# A nanobody against the Omegavirus minor tail protein

A tyrosine stands out from one helix of the Omegavirus minor tail protein, with charged side chains farther along that helix and a largely hydrophobic loop just before it. This surface is the target, and the binder is a nanobody. Every structure and every verdict on binding here comes from computation, not from experiment.

Target sequence: MSELGQKLIPFKYIQDRIVELAKEQPWRKSIGAYFISGQPECIIGHVLADIGVGADGTRLVNKNGVPTSSVSHLADTFDWNEFGVQTPTRRQIGWVQVVQSRQDCGDAWGEAVKRAGRR

Starting nanobody: QVQLVESGGALVQPGGSLRLSCAASGFTSSSGIMSWYRQAPGKEREWVAAIGLKRGFRSYEDSVKGRFTISRDDARNTVYLQMNSLKPEDTAVYYCARYLRRRGVTYNYWGQGTQVTVSS

Predicted starting complex, target first:
């Protein structure tokens, strides 16, 4: 176990924030980009903004301005360590992937988190 | 230079309360995450709580949720950990930490720790 890994914030922080957002705005729907005009849009975009993504001009959209099409692509391949967060476990990645997938299929935030189930 | 200084550790009885402070100096950025960690004798350092410095989101390890509260005072550049209903299992050296990424460079800062002892 690396010294750096022990100093990083558990991925639980990301999951807790997603749950909090869904409780605050259970009716909210968002489809499309993680960020629109530099502002977080979808539930994952808000968590990325919380940890500092976008503050230095970082973009998470493809070359056409459309969000990355795969939830597993972002949750699995994003460099969480650069933003102070521990690398998620396979189970944690799967949980986030369900939240993103349900949201992208039109579920409101509350329903998307409910369908992702236990963390 | 950049410095984090913890204070407020003490000996307290079970059920007691204590407030820890983490004073930060030398930082030029208000973004990122600050956390509290603790390390009991013979154990690995473990995360306790975190607060996002820009949006103030708070998160807690399950064993302290409802008893500990992390907060901040931006004017004093200080993060606090209010610890209520303390148990002997909370005995540890408590560290604050700041993790910061700026322009592709990672900065990883720790304080020197403050001892909290919970015993009869």
């Amino acid at each position: 176990m690396s010294e750096l890994g022990q100093k990083l914030i558990p991925f639980k922080y990301i999951q807790d924030r997603i749950v909090e957002l869904a409780k605050e705005q259970p009716w909210r729907k968002s489809i499309g980009a993680y960020f629109i005009s530099g502002q977080p849009e979808c539930i994952i975009g808000h968590v990325l903004a919380d940890i500092g993504v976008g503050a230095d001009g970082t973009r998470l959209v493809n070359k056409n301005g459309v969000p990355t099409s795969s939830v597993s692509h972002l949750a699995d391949t994003f460099d969480w360590n650069e933003f102070g967060v521990q690398t998620p476990t396979r189970r944690q990645i799967g949980w986030v992937q369900v939240v993103q997938s349900r949201q992208d299929c039109g579920d409101a935030w509350g329903e998307a988190v409910k369908r992702a189930g236990r963390r | 230079q950049v410095q984090l200084v913890e204070s407020g550790g003490a000996l307290v009885q079970p059920g007691g309360s204590l407030r820890l402070s983490c004073a930060a100096s030398g930082f030029t950025s208000s973004s990122g995450i600050m956390s509290w960690y603790r390390q009991a004798p013979g154990k690995e350092r473990e995360w306790v709580a975190a607060i996002g410095l820009k949006r103030g989101f708070r998160s807690y390890e399950d064993s302290v949720k409802g008893r500990f509260t992390i907060s901040r005072d931006d004017a004093r550049n200080t993060v606090y950990l209010q610890m209520n209903s303390l148990k002997p299992e909370d005995t540890a050296v408590y560290y604050c930490a700041r993790y910061l990424r700026r322009r592709g460079v990672t900065y990883n800062y720790w304080g020197q720790g403050t001892q909290v002892t919970v015993s009869s």

Residues are numbered sequentially along each chain, not by an antibody convention. The target's tyrosine is Tyr13, and the starting binder surrounds it with Ile33 of CDR1 and with Ala50, Gly52, Phe57 and Ser59 of CDR2. The framework and CDR3 meet the target's loop from Lys7 to Pro10, and CDR3 also reaches target Glu82 to Gly84. Each mutant is made from, and compared with, the parent, meaning the best design so far.

## CDR2 around target Tyr13 and Asp50

The first mutant changes binder Gly52 to Asn, where the glycine's backbone hydrogen-bonds to target Tyr13. Carrying this change, the binder is predicted to attach more firmly. Asn52 keeps a hydrogen bond to Tyr13 and adds one to the backbone of target Asp50, so it probably helps by bridging separate stretches of the target. This mutant becomes the parent.

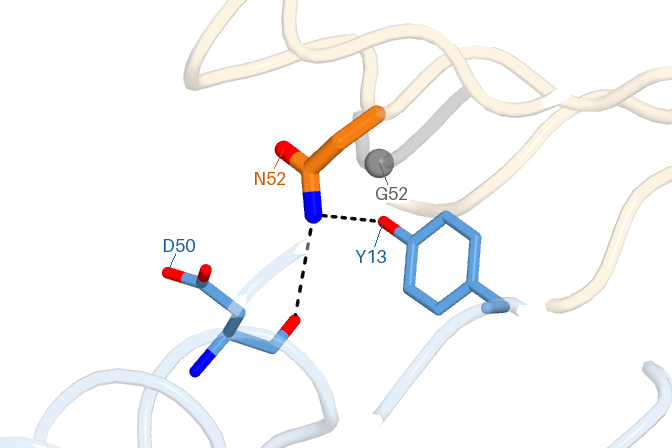
Gly52 to Asn beside target Tyr13 and Asp50, with the old residue in gray, the new one in orange and the target's residues in blue. Throughout, dashed lines are the polar contacts of just the one model drawn; the text goes by what most predictions agree on, which may be fewer bonds.

Next comes binder Phe57 to Asp. The phenyl ring lies along the target helix, against Tyr13, Asp16, Arg17 and Glu20. For this variant, predicted affinity falls sharply, and no reliable binding position emerges. The likely reason is that a broad contact surface is lost while a carboxylate arrives near the target's acidic Asp16 and Glu20.

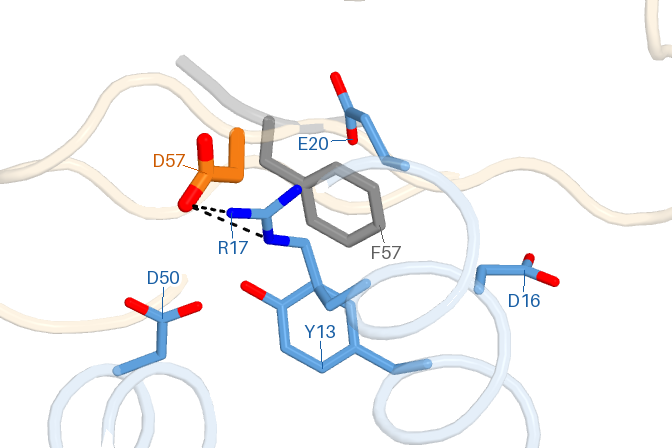
Phe57 to Asp, with target Tyr13, Asp16, Arg17 and Glu20.

Binder Lys54 to Arg and Arg55 to Ser come together. Lys54 has no steady contact, while Arg55 forms a salt bridge with target Asp50 but sits near the like charge of target Arg17. Following these changes, modelled affinity increases. Arg54 only grazes target Ala49 and Asp50, and Ser55 grazes Arg17 and Asp50. Relief of charge repulsion may outweigh the lost salt bridge, though neither change is tested alone. Both pass into the new parent.

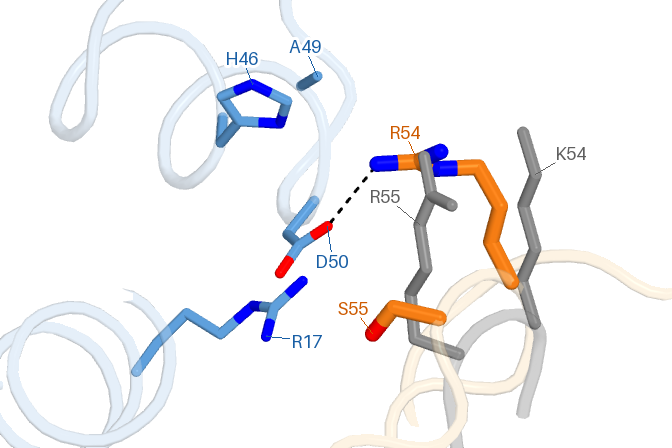
Arg55 to Ser and Lys54 to Arg, with target Arg17, His46, Ala49 and Asp50.

## CDR1 and CDR3

Binder Ser30 to Arg is paired with Leu100 to Thr, and neither original residue has a steady partner on the target. The pair is roughly neutral for predicted affinity. The new side chains find no lasting contact either, which presumably explains the indifference. The parent stays as it is.

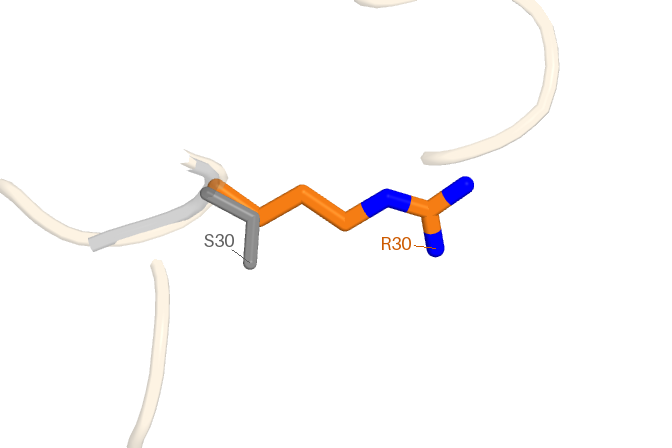
Ser30 to Arg, with no target residue near enough to draw.

## The face against the Tyr13 helix, and Tyr99

Binder Ser59, which rests against target Tyr13 and hydrogen-bonds to Asp16, changes to Trp. Computed binding deteriorates badly. The nanobody shifts, placing Trp59 against target Ile9, Tyr13, Asp50 and Ile51, while binder Ile33 loses Ile9 and Tyr13. The indole seems too large for the serine's niche, so its new contacts come at the cost of the original fit and the bond to Asp16.

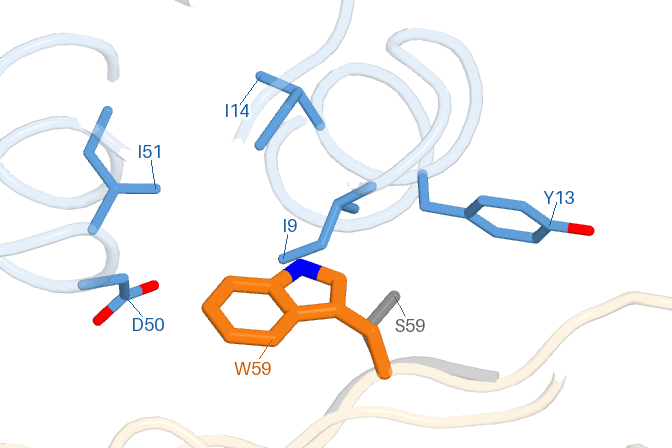
Ser59 to Trp, with the old binder laid onto the new pose, near target Ile9, Tyr13, Asp50 and Ile51.

Another mutant combines binder Ser59 to Lys with Tyr99 to Val. In the parent, Ser59 holds target Tyr13 and Asp16, while Tyr99 lies against target Lys7, Leu8, Ile9 and Gly84 and hydrogen-bonds to the Lys7 backbone. Swapped into the parent, the pair is predicted to impair binding severely. The nanobody docks differently, with Lys59 salt-bridged to target Asp56 and Glu82, and Val99 against target Ala55. These salt bridges evidently do not replace the original interface, though the blame cannot be divided between the changes.

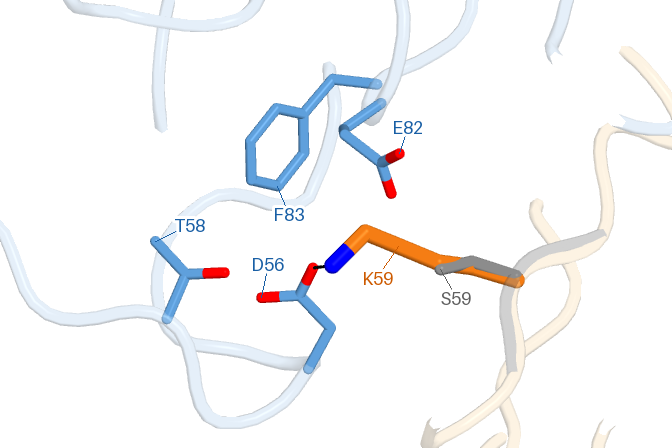
Ser59 to Lys, with the old binder laid onto the new pose, near target Asp56, Thr58, Glu82 and Phe83.

Binder Arg54 to Phe comes with Phe57 to Thr. Arg54 merely brushes target Ala49 and Asp50, whereas Phe57 covers the helix from Tyr13 to Glu20. With both changes, the binder is expected to attach far less firmly, and it cannot be placed with confidence. Loss of the ring at 57 is a plausible cause, but the new phenylalanine at 54 may contribute.

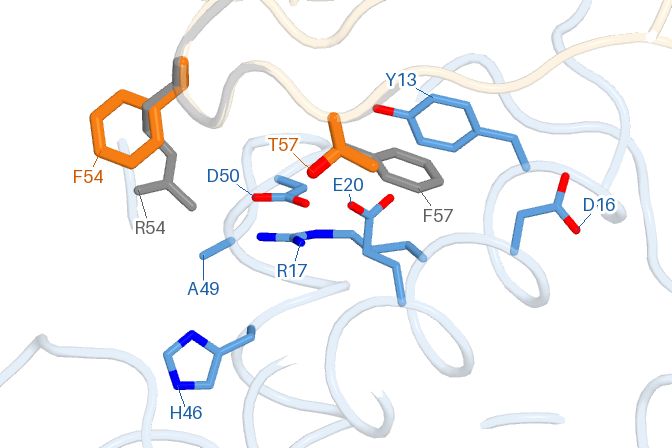
Phe57 to Thr and Arg54 to Phe, laid onto the parent's pose, with target Tyr13, Arg17, Glu20, Ala49 and Asp50.

Binder Ser59 to Ile, on its own, again replaces the side chain that meets target Tyr13 and Asp16. For this variant, predicted affinity drops steeply, and the model offers no trustworthy placement. Isoleucine is branched, bulkier and has no hydroxyl, so it probably both crowds the helix and forfeits the hydrogen bond to Asp16.

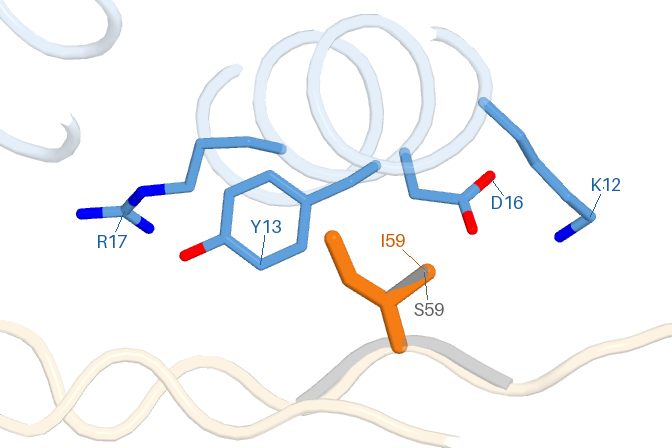
Ser59 to Ile, laid onto the parent's pose, with target Lys12, Tyr13, Asp16 and Arg17.

Binder Phe57 to Asn and Tyr99 to Leu exchange the ring on the target helix and the ring beside target Lys7 to Ile9 and Gly84. Following these changes, computed affinity decreases. Asn57 touches only target Arg17, and Leu99 keeps Ile9 and Gly84 but gives up Lys7 and Leu8. Both smaller residues cover less of the target, which a new hydrogen bond from binder Ser55 to target Asp50 apparently cannot offset. None of the changes in this group is kept.

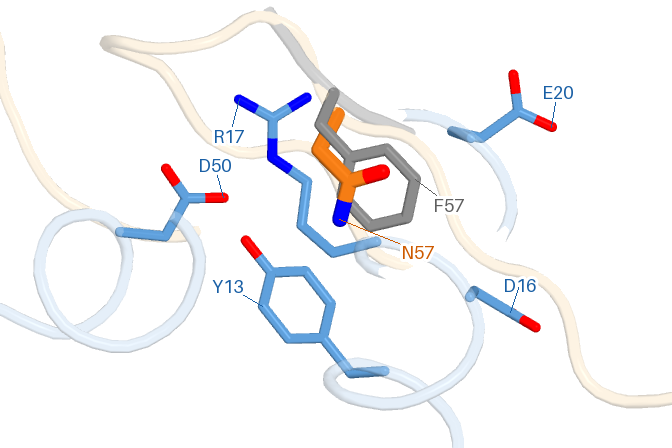
Phe57 to Asn, with target Tyr13, Asp16, Arg17 and Glu20.

## Across CDR3 and CDR2

Binder Arg103, in glancing contact with target Asp56, changes to Gly. The substitution is about neutral for predicted affinity. Gly103 has no steady contact, and binder Arg101 picks up target Gly52. The arginine at 103 seems to contribute little despite the nearby acid, and the parent is retained.

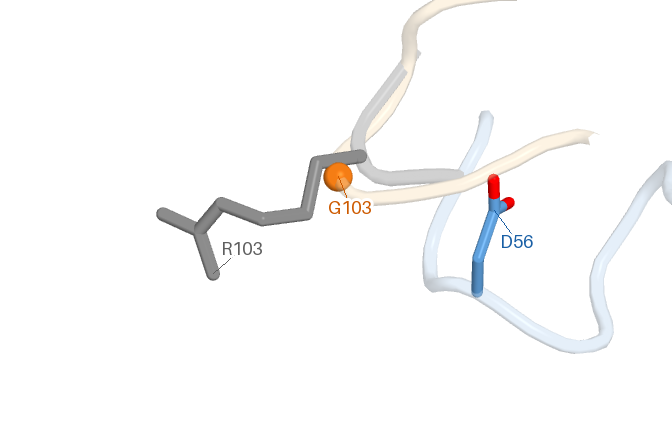
Arg103 to Gly, with target Asp56.

Binder Ala50 to Val is joined by Tyr99 to Phe. Ala50 touches target Tyr13, and Tyr99 spans the Lys7 loop and Gly84, bonding to the Lys7 backbone. Put into the parent, these changes greatly impair modelled binding. Val50 still touches Tyr13, but Phe99 leaves the loop and lies against target Phe83 and Gly84. Crowding at Tyr13, the missing hydroxyl at 99, or both could be responsible.

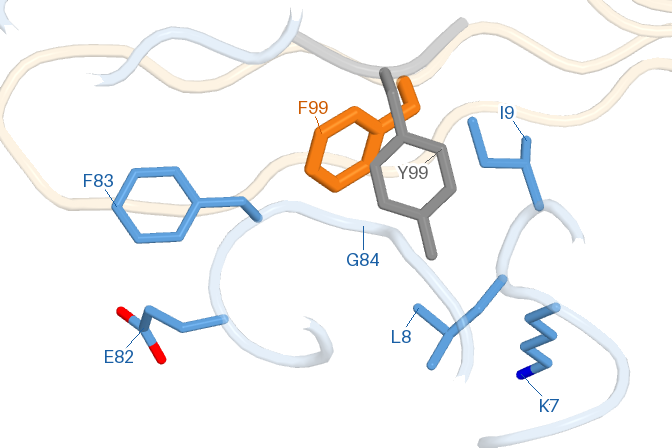
Tyr99 to Phe, with target Lys7, Leu8, Ile9, Phe83 and Gly84.

The same Tyr99 to Phe change now accompanies binder Asn52 to Phe, where the asparagine hydrogen-bonds to target Tyr13 and the Asp50 backbone. Carrying both, the binder is predicted to hold much less firmly. Phe52 contacts target Ile9, Arg17 and Asp50, and binder Ile33 loses Tyr13. Phe99 stays against target Lys7, Leu8 and Gly84 without its hydrogen bond. Nonpolar contact seems a poor trade for these polar links, though neither change is isolated.

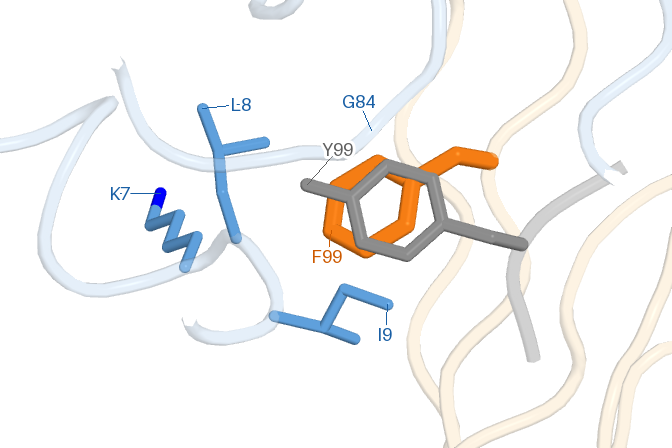
Tyr99 to Phe, with target Lys7, Leu8, Ile9 and Gly84.

Binder Arg58, which has no regular contact with the target, changes to Lys. For this variant, predicted affinity stays about level. Lys58 is equally unengaged, probably pointing away from the surface that its neighbours touch. The parent is unchanged.

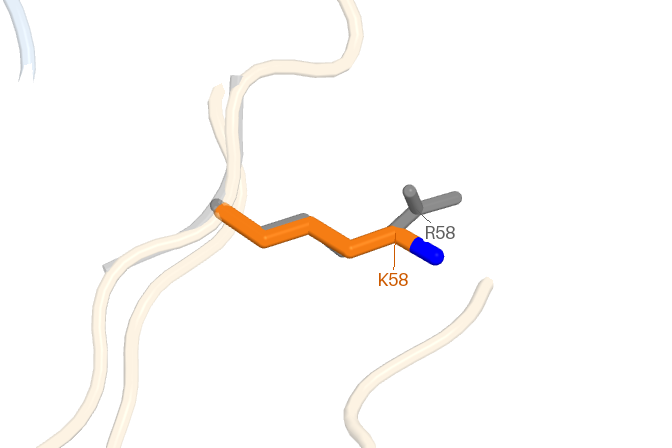
Arg58 to Lys, with no target residue close enough to show.

Binder Arg103 to Gly returns alongside Thr106 to Ile. Arg103 skims target Asp56, and Thr106 hydrogen-bonds to the backbone of target Glu82. With the parent as reference, expected affinity increases. Gly103 only brushes Asp56, while Ile106 trades the hydrogen bond for contact with target Phe83. The framework also resettles: binder Tyr37 and Arg45 reach target Leu4 and Tyr37 bonds to Gln86, while framework contacts with target Met1 and Gln6 lapse. Since Gly103 alone is about neutral, the gain likely depends on Ile106 meeting the aromatic ring, perhaps helped by a more flexible loop. Both changes enter the parent.

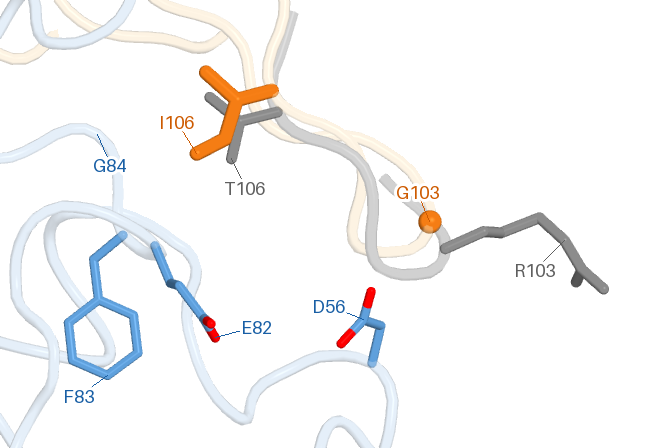
Thr106 to Ile and Arg103 to Gly, with target Asp56, Glu82, Phe83 and Gly84.

## The target's N-terminal helices

Binder Phe57 to His comes with Ser59 to Thr. Phe57 covers target Tyr13, Asp16, Arg17 and Glu20, and Ser59 touches Tyr13 and Asp16, hydrogen-bonding to the latter. The substitutions strongly reduce predicted affinity. His57 keeps the same neighbours and even bonds to Glu20, while Thr59 stays in contact but loses the bond to Asp16. That loss, or burial of a more polar ring, may matter, but the contacts hardly explain so large a drop.

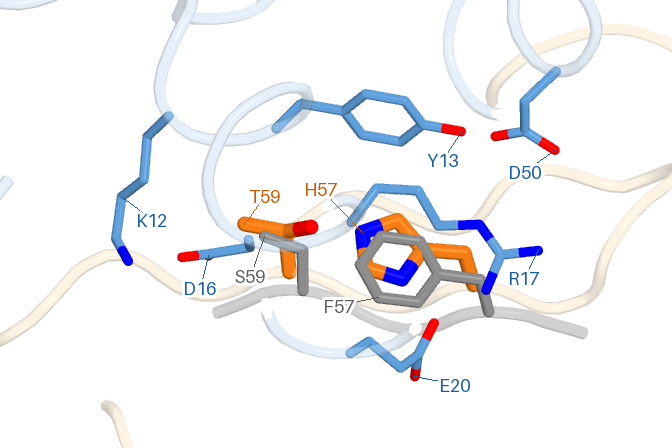
Phe57 to His and Ser59 to Thr, with target Tyr13, Asp16, Arg17 and Glu20.

Binder Asn108 changes to Asp. The asparagine hydrogen-bonds to the backbone of target Gly5 and Gln6 and sits against Gly5 and Leu8. Modelled binding deteriorates relative to the parent. Asp108 only just reaches target Lys7, and binder Tyr37 loses its packing with Leu4 and Leu8. An amide can donate hydrogen bonds to backbone carbonyls and a carboxylate cannot, which probably accounts for the difference. Asn108 stays.

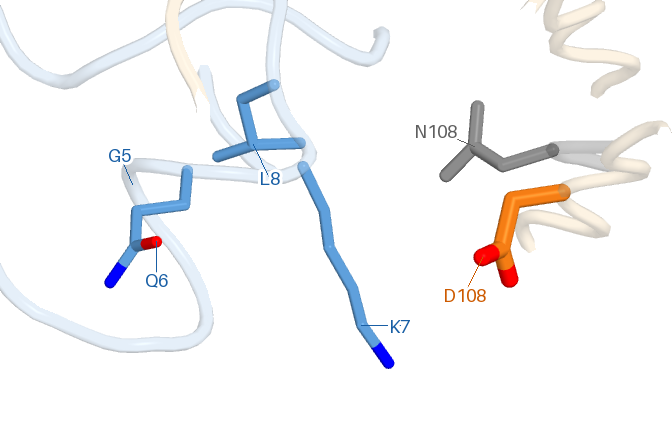
Asn108 to Asp, with target Gly5, Gln6, Lys7 and Leu8.

## The whole interface

The best design carries Gly52 to Asn, Lys54 to Arg, Arg55 to Ser, Arg103 to Gly and Thr106 to Ile. It is predicted to bind far better than the starting nanobody, with a confidently modelled interface.

Final sequence: QVQLVESGGALVQPGGSLRLSCAASGFTSSSGIMSWYRQAPGKEREWVAAINLRSGFRSYEDSVKGRFTISRDDARNTVYLQMNSLKPEDTAVYYCARYLRRGGVIYNYWGQGTQVTVSS

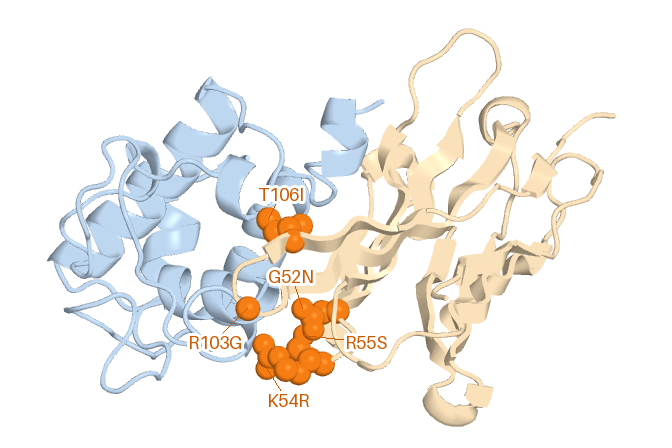
The final complex, with the target in pale blue, the binder in pale orange and the side chains that differ from the start as orange spheres.

Around target Tyr13, the predictions favor a close fit: an asparagine at binder position 52 linking Tyr13 to Asp50, a phenyl ring at 57 lying along the helix, and a small serine at 59 bonding to Asp16. They also favor Arg54 with Ser55, a pair that removes a positive charge from beside target Arg17. In CDR3 they favor an amide at 108 for the backbone of target Gly5 and Gln6, and a hydrophobic isoleucine at 106, alongside Gly103, for target Phe83. Binder Tyr99 and Ala50 look worth keeping, although they are only ever changed in combination.

Binder positions 30, 58, 100 and 103 tolerate the changes tried. What the predictions disfavor is extra bulk at 59, a carboxylate at 57 or 108, and combinations that give up the phenyl ring at 57 or the hydrogen-bonding groups at 52 and 99.